Researcher: The target is a bacterial restriction endonuclease: MPYKYEIINCQDPYNNSNIKRTYKVIKFTFDNNNPHAPFYYNKAWELAQKVNPHKANDSINKRDKDRLILDTLGGVLSEYGWYFYIKGIFGDIVSFTPFQSASNQIDLLLNNGKKIEVRSSFPRNGIKFALCNERYHFKNICKYDNLYKPNEVDKDFFACVLFETPKADMLESKNIIFYLIGGSTREMMEDENISFKSDLVAEDDLTQEKTTYKVIKLSNALDIEGFEKYMINMGYNKIKSNQKSLKTI

The starting nanobody, numbered sequentially, is: DVQLVESGGGLVQAGGSLRLSCAASGFTVSSYIMYWGRQAPGKGREWVSGIGTTDGSTAYASSVKGRFTISRDNAKNTLYLQMNNLKPEDTALYYCAKLTLSSGKIIPYWGQGTQVTVSS

Folding the sequences together gives this model.
């Protein structure tokens, strides 16, 4: 089993002396040396061929193909991370869906019909993960308002993953480290008091097209405890306190 | 040149057994994560079983766990898959694979495969 995880508390780095704030997140460690790891690599490689077959198979654009495969691996690890966490806490009430298209894909489906989108982000330009530090303006990108995908399927929850391991190092390191940092409901993303539109720009390439996202600051998003409350409010029950197995999967 | 040559496939009745071999050349099998995969007609590739590098730890897909055993012979540079209690749903082209994890790349290398057909 290539995944291990632990629940951690992150402190708010802007905490004033009279206010303490913590975020409960789940740190996942994926072991690249585990004999089960090729299952995830093979899924990423095959999915990359389906998402953009011309780009992935274009010999002139080999660099773009390799980058697409790493992006897809990040998505696969993130989706399985949330899947194992939800299944571990609430049981067999979560499933994957077959691939359809980038605009119509539902990452995880709850047995009550609720749809979960999983999104991941990587550190850039040497900026390390700053989960509890809004100075770096990391945001939970929970809803996609993209003019290029007018028929995108509505989702009910936007689950966020933040990678500690840089994309370029994912296959060079013994471990890939990432965090389930919670997320937001569709209703929260529609609340203009806490969500706002932001254009995504390439920090290293100004020629890339802008994509408008609806974002929420990490301080306004649900942490893992908030996600668990969201699930309980929908009528799901936690599996009993013999959850020591949830730390190793 | 890296080469993987699978053998040992064939036609077998349900409940039977087969042992697949994968002769490797151009690299040392124990230095890489090696795995068996399979592809049934009209389906995508399915990871079946993997074996780790120096510690020789093993992993199996849930569909074959308890029936299949992966192993290797480092002296012969050969990977094996012992398949017991075969079922018709095990019918597929079986291939062994070397996975190279280098320079931000996933580079799977696999052989031509060996056909396993399980009759009911």
């Amino acid at each position: 089993m290539p995944y291990k995880y632990e629940i951690i508390n992150c402190q708010d780095p802007y905490n004033n002396s009279n206010i303490k704030r913590t975020y409960k997140v789940i740190k996942f460690t994926f072991d690249n040396n585990n004999p089960h790891a090729p299952f995830y690599y093979n899924k990423a490689w095959e999915l990359a061929q389906k998402v953009n077959p011309h780009k992935a198979n274009d010999s002139i654009n080999k660099r773009d193909k390799d980058r697409l495969i790493l992006d897809t691996l990040g998505g696969v690890l993130s989706e399985y991370g949330w899947y194992f966490y939800i299944k571990g806490i609430f049981g067999d009430i979560v499933s994957f869906t077959p691939f359809q298209s980038a605009s119509n894909q539902i990452d995880l489906l709850l047995n009550n019909g609720k749809k979960i989108e999983v999104r991941s982000s990587f550190p850039r330009n040497g900026i390390k993960f700053a989960l509890c530090n809004e100075r770096y303006h990391f945001k939970n990108i929970c809803k996609y308002d993209n003019l290029y995908k007018p028929n995108e399927v509505d989702k009910d929850f936007f689950a966020c993953v933040l990678f500690e391991t840089p994309k370029a190092d994912m296959l060079e390191s013994k471990n890939i480290i990432f965090y389930l940092i919670g997320g937001s409901t569709r209703e929260m993303m529609e609340d203009e008091n806490i969500s706002f539109k932001s254009d995504l720009v390439a920090e290293d390439d100004l020629t890339q097209e802008k994509t408008t996202y609806k974002v929420i600051k990490l301080s306004n998003a649900l942490d893992i405890e908030g996600f668990e409350k969201y699930m309980i409010n929908m009528g799901y029950n936690k599996i009993k306190s013999n959850q020591k197995s949830l730390k190793t999967i | 040149d890296v080469q993987l040559v699978e053998s040992g496939g064939g036609l077998v009745q349900a409940g039977g057994s087969l042992r697949l071999s994968c002769a490797a050349s151009g690299f040392t099998v124990s230095s890489y994560i090696m795995y068996w995969g399979r592809q049934a007609p009209g389906k995508g590739r399915e990871w079946v079983s993997g074996i780790g590098t120096t510690d020789g730890s093993t992993a199996y897909a849930s569909s074959v766990k308890g029936r299949f055993t992966i192993s290797r012979d480092n002296a012969k540079n050969t990977l094996y898959l012992q398949m017991n209690n075969l079922k018709p749903e095990d019918t597929a082209l079986y291939y062994c694979a070397k996975l190279t994890l280098s320079s931000g790349k996933i580079i799977p290398y696999w052989g031509q495969g060996t056909q396993v057909t399980v009759s009911s």

All structures and binding effects here are computed and would need experimental confirmation.

Should I worry about what Ser57Asp/Ala59Lys/Leu101Phe does to binding?

Modeller: Yes, binding is predicted to worsen greatly. Originally, binder Ala59 rests against target Pro35 and His36, Ser57 grazes Pro35, and Leu101 meets target Tyr41 and Leu171. The mutant has no reliable placement. Added bulk or charge may be responsible, but no single edit can be blamed.

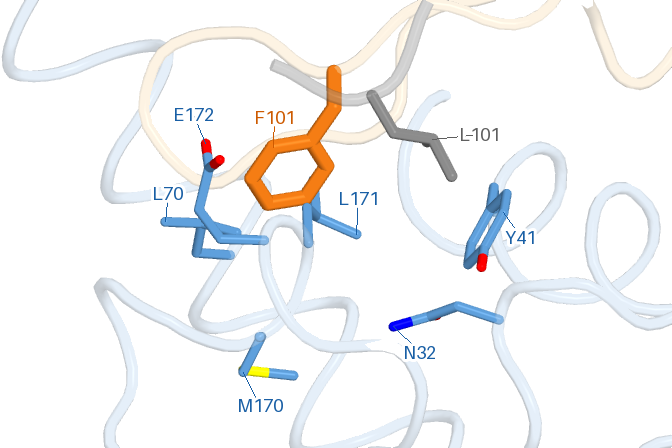
Leu101Phe overlaid on the earlier pose near target Tyr41 and Leu171, with the old side chain gray, the new orange and the target blue. Throughout, dashed lines are the polar contacts of just the one model drawn; some don't hold up in repeat predictions, and the text doesn't count them.

Researcher: Does Thr53Ala/Ile106Phe outperform the starting design?

Modeller: Yes, it is predicted to, and it becomes the best design so far. Binder position 53 makes no lasting contact either way. In CDR3, Phe106 keeps isoleucine's contacts with target Tyr41 and Ile69 and trades Leu171 for Trp45. A ring plausibly suits those aromatic neighbors, though the edits aren't separated.

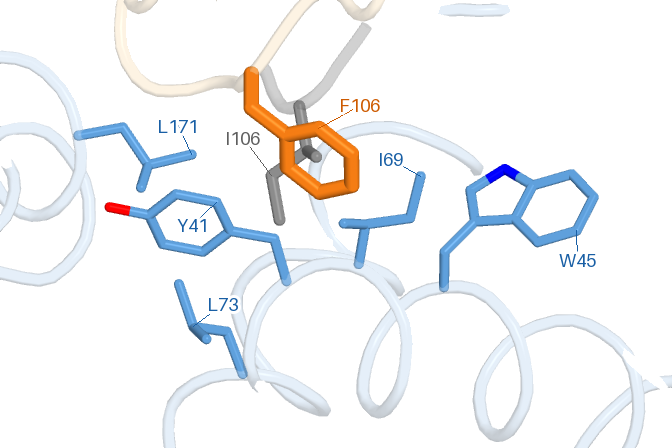
Ile106Phe with target Tyr41, Trp45, Ile69 and Leu171.

Researcher: Does adding Tyr35Glu/Leu101Pro make it bind more tightly?

Modeller: No, predicted binding is far weaker, with no dependable pose. Binder Tyr35 lay against target Pro38, and Leu101 against target Asn32, Tyr41 and Leu171. Glutamate would put charge beside a nonpolar ring, and proline could distort CDR3.

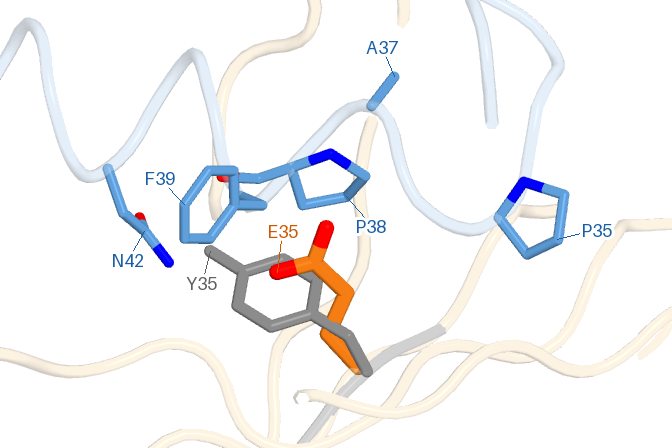
Tyr35Glu overlaid on the earlier pose near target Pro38 and Asn42.

Researcher: Is Ser102Ala/Lys105Arg/Ile107Asp a gain in affinity?

Modeller: Yes, computed affinity improves, and all three CDR3 edits carry forward. Binder Ala102 only brushes target Leu171, Arg105 stays near the similarly positive target Lys62, and position 107 has no consistent partner before or after. These contacts don't explain the gain.

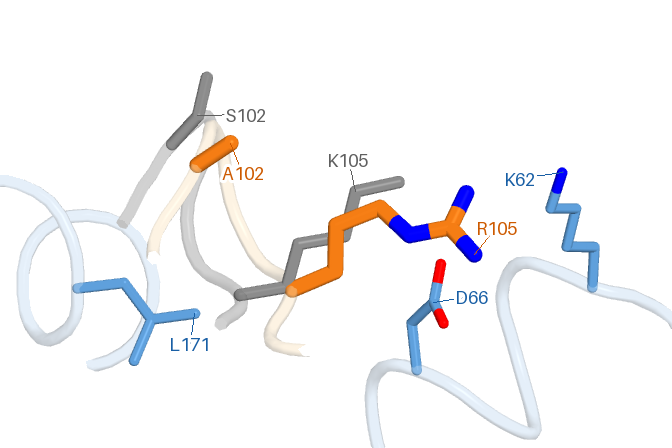
Lys105Arg and Ser102Ala with target Lys62, Asp66 and Leu171.

Researcher: Is Ser57Asn/Leu99Ile any cause for concern?

Modeller: Yes, modelled binding drops sharply. Binder residue 57 still meets target Pro35, and 99 still meets target Pro38 and Tyr41. Elsewhere, binder Tyr35, Phe106 and Pro108 lose their packing against target Asn42, Leu171 and Trp45, respectively. Isoleucine branches closer to the backbone, which might shift the loop.

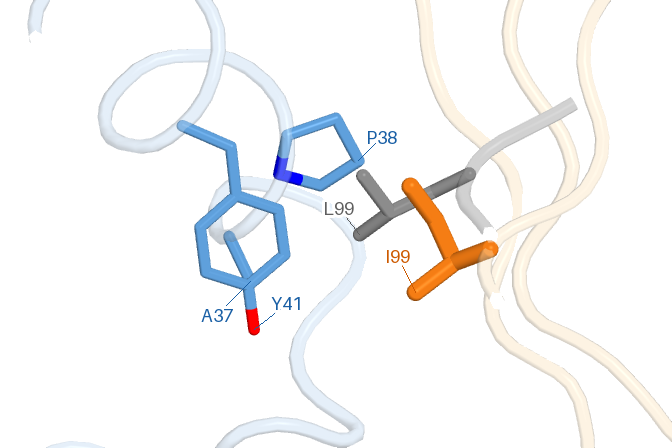
Leu99Ile with target Ala37, Pro38 and Tyr41.

Researcher: Does Tyr35Ile/Phe106Asp outperform the best design so far?

Modeller: No, it is predicted to fall far short and cannot be placed reliably. Binder Tyr35 touched target Pro38 and hydrogen-bonded to Asn42, while Phe106 nestled among target Tyr41, Trp45, Ile69 and Leu171. Isoleucine cannot supply that bond, and burying aspartate in a hydrophobic patch is probably costly.

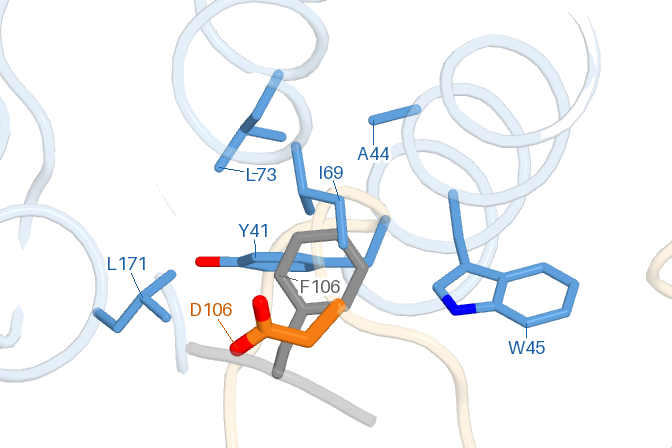
Phe106Asp overlaid on the earlier pose near target Tyr41, Trp45 and Ile69.

Researcher: Does the Ala59Gly/Gly104Asn mutant bind more tightly?

Modeller: No, about as tightly in the prediction, so neither edit stays. Without its methyl group, binder residue 59 only skims target Pro35 and His36. Asn104 settles against target Leu70, which glycine merely grazed, and binder Trp47 and Phe106 pick up target Ile249 and Leu73, respectively. Gains and losses may cancel.

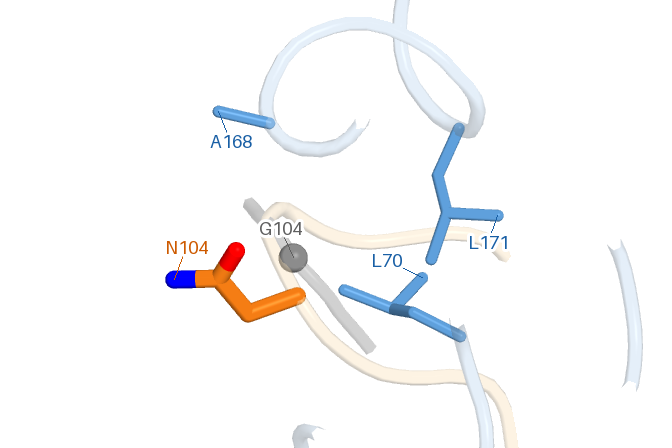
Gly104Asn with target Leu70, Ala168 and Leu171.

Researcher: Does Ile33Leu/Ile51Leu/Ala59Thr raise affinity?

Modeller: No, expected affinity falls steeply, and no trustworthy pose emerges. Binder Ile33 sat against target Asn33 and Pro38, Ala59 against target Pro35 and His36, and Ile51 just reached Pro35. These are modest edits, so the fit along this stretch may be sensitive to shape.

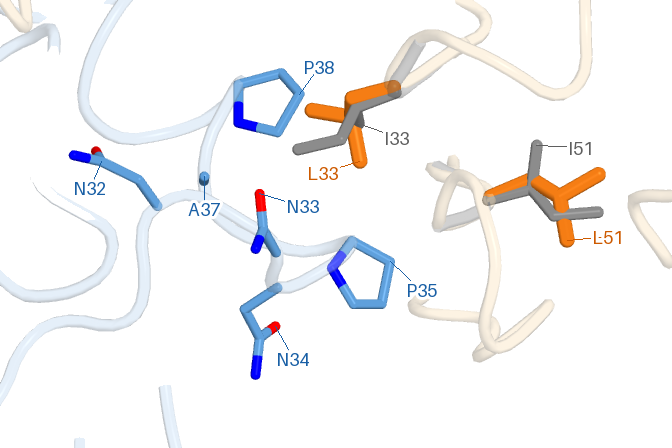
Ile33Leu and Ile51Leu overlaid on the earlier pose near target Asn33, Pro35 and Pro38.

Researcher: Should I worry about Ser57Thr/Leu101Ile/Phe106Val?

Modeller: Yes, binding is predicted to be much worse, and the new contacts are uncertain. Binder Ser57 lay on target Pro35, while Leu101 and Phe106 shared target Tyr41 and Leu171. All three replacements branch near the backbone and valine is smaller, which together may spoil this design's fit.

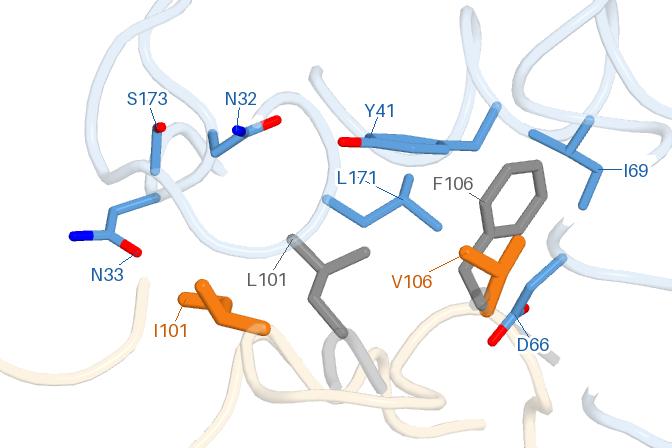
Phe106Val and Leu101Ile with target Tyr41, Ile69 and Leu171.

Researcher: Does Leu99Phe/Pro108Glu beat the best design so far?

Modeller: Yes, predicted binding improves, and both edits are kept. Binder Phe99 retains target Pro38 and Tyr41 and adds Ala37. Glu108 exchanges proline's packing on target Trp45 for a hydrogen bond to Asn42. Binder Phe106 gains target Lys65 and a backbone hydrogen bond to Asp66.

Meanwhile, binder Arg105 is no longer close to target Lys62, though binder Tyr35 and Leu101 lose packing on target Asn42 and Leu171, respectively. The broader ring and reduced repulsion could both help, but neither edit earns sole credit.

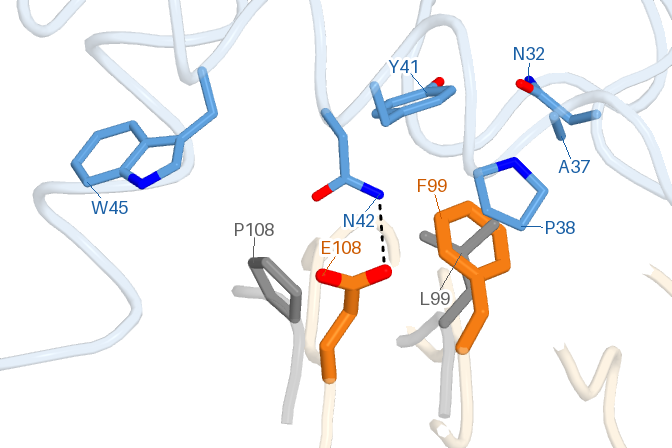
Leu99Phe and Pro108Glu with target Ala37, Pro38, Tyr41 and Asn42.

Researcher: On that design, does Leu101Ile/Phe106Val tighten binding?

Modeller: No, computed binding is about level, so it isn't kept. Binder Ile101 retains target Asn32 and Tyr41 and adds Leu171. Val106 keeps target Tyr41, trades Lys65 and Ile69 for Leu171, and moves the backbone hydrogen bond from Asp66 to Lys62. Binder Glu108 loses its bond. This pair fared badly alongside Ser57Thr earlier, so context seems to matter.

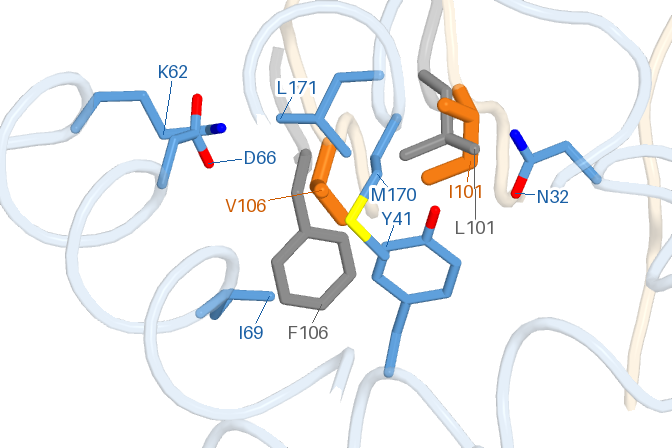
Phe106Val and Leu101Ile with target Tyr41, Lys62 and Leu171.

Researcher: Is Gly50Thr/Phe99Val/Tyr109Asp a gain in affinity?

Modeller: No, predicted affinity is greatly reduced, with no convincing placement. Binder Phe99 covered target Ala37, Pro38 and Tyr41, Gly50 lightly touched target Pro35, and Tyr109 had no regular contact. Valine may leave a gap, although crowding at 50 or charge at 109 could also contribute.

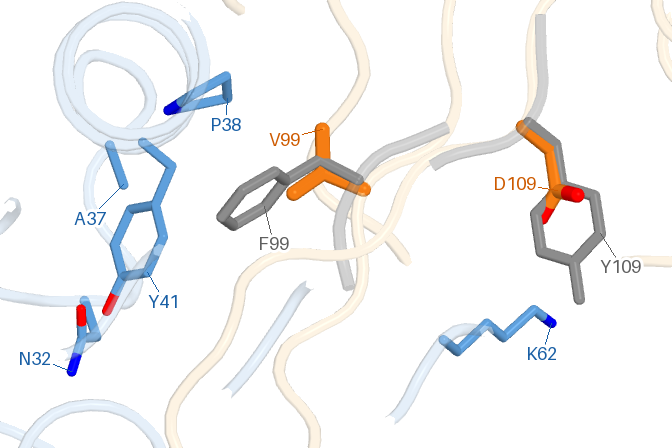
Phe99Val and Tyr109Asp overlaid on the earlier pose with target Pro38, Tyr41 and Lys62.

Researcher: Is Leu101Val/Ser103Gly any cause for concern?

Modeller: No, it seems to leave predicted binding alone, and the best design so far stands. Binder Val101 keeps leucine's partners and adds target Leu171. Gly103 brushes target Leu171 and Glu172, where serine had no stable contact. Binder Gly104 gains a backbone-to-backbone hydrogen bond with Leu171, perhaps offsetting the loss of Glu108's bond to target Asn42.

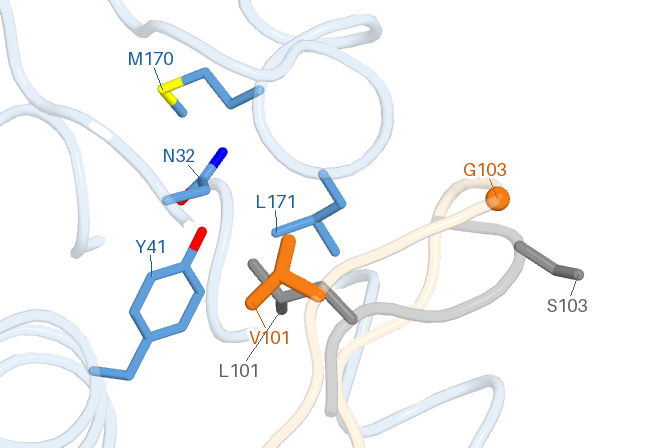
Leu101Val and Ser103Gly with target Asn32, Tyr41 and Leu171.

Researcher: Does Ser31Asp/Leu101Val outperform the best design so far?

Modeller: No, they are predicted to perform alike, so nothing changes. Binder position 31, in CDR1, has no steady partner either way. Val101 again adds target Leu171, with the same exchange of hydrogen bonds, and binder Phe106 now also rests against target Asp66. A smaller hydrophobic residue appears sufficient at 101.

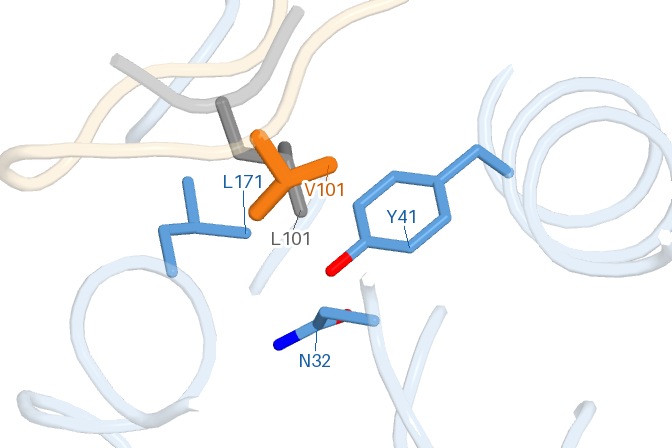
Leu101Val with target Asn32, Tyr41 and Leu171.

Researcher: Does the Ser57Thr/Phe106Val/Asp107Thr mutant bind more tightly?

Modeller: No, modelled binding is similar, and it is set aside. Binder Thr57 meets target Pro35 more fully, and Val106 swaps target Lys65 for Leu171. Thr107 gives up aspartate's contact with target Lys62, while binder Phe99 and Glu108 lose target Ala37 and Asn42, respectively. The new packing may compensate.

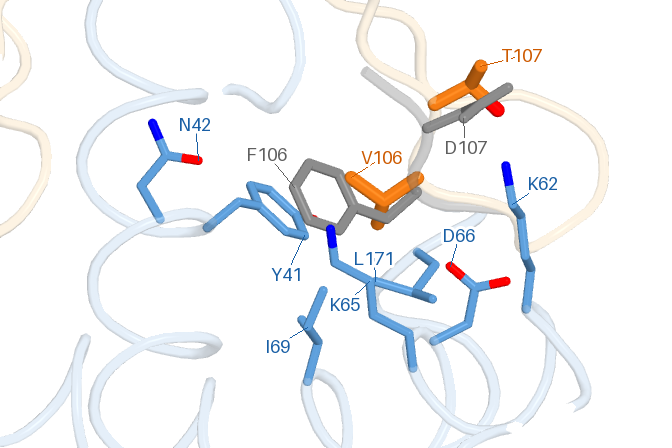
Phe106Val and Asp107Thr with target Tyr41, Lys62, Ile69 and Leu171.

Researcher: Does Ser57Thr/Phe106Val alone raise affinity?

Modeller: No, expected affinity is essentially unchanged, so it isn't adopted. Contacts shift much as in the previous mutant, but binder Asp107 remains and Val106 makes backbone hydrogen bonds to target Lys62 as well as Asp66. The comparison suggests the charge at 107 matters little here.

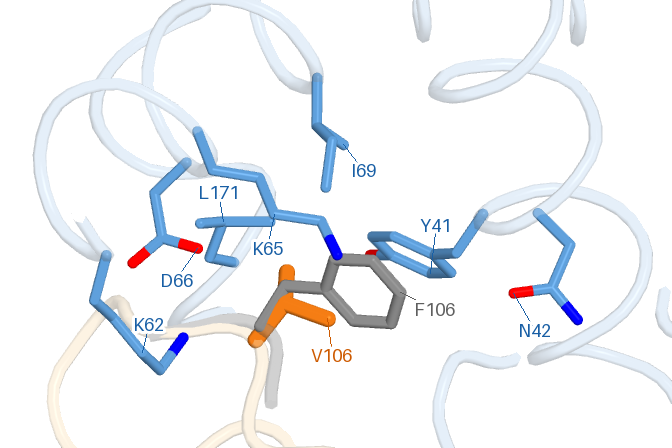
Phe106Val with target Tyr41, Lys62, Asp66 and Leu171.

Researcher: Which design is best overall?

Modeller: The one carrying Thr53Ala/Leu99Phe/Ser102Ala/Lys105Arg/Ile106Phe/Ile107Asp/Pro108Glu. It has a confidently modelled interface and is predicted to bind far better than the start: DVQLVESGGGLVQAGGSLRLSCAASGFTVSSYIMYWGRQAPGKGREWVSGIGATDGSTAYASSVKGRFTISRDNAKNTLYLQMNNLKPEDTALYYCAKFTLASGRFDEYWGQGTQVTVSS

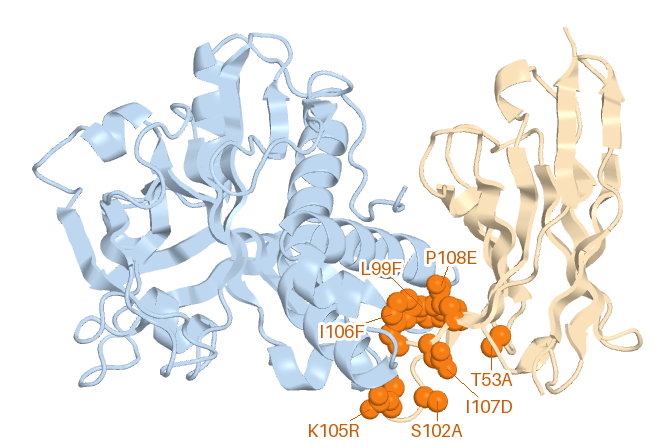
The final complex, with the target pale blue, the binder pale orange and the changed side chains as orange spheres.

Researcher: What does this target want from a binder?

Modeller: The predictions favor hydrophobic CDR3 side chains around target Pro38, Tyr41 and Ile69. That means phenylalanine at binder 99, leucine, isoleucine or valine at 101, and phenylalanine at 106, where valine also serves in the final background. They favor keeping binder Ile33, Tyr35, Trp47 and a small residue at 59 along target Asn33 to Asn42.

Among polar contacts, binder Tyr35 and Glu108 hydrogen-bond to target Asn42, and binder Arg105 forms a salt bridge with target Asp66, though Glu108's bond appears replaceable.

The predictions argue against acidic residues at binder 35 or 106, isoleucine or valine at 99, proline or phenylalanine at 101, and larger residues at 59. Each warning is an inference, because those edits always came with others.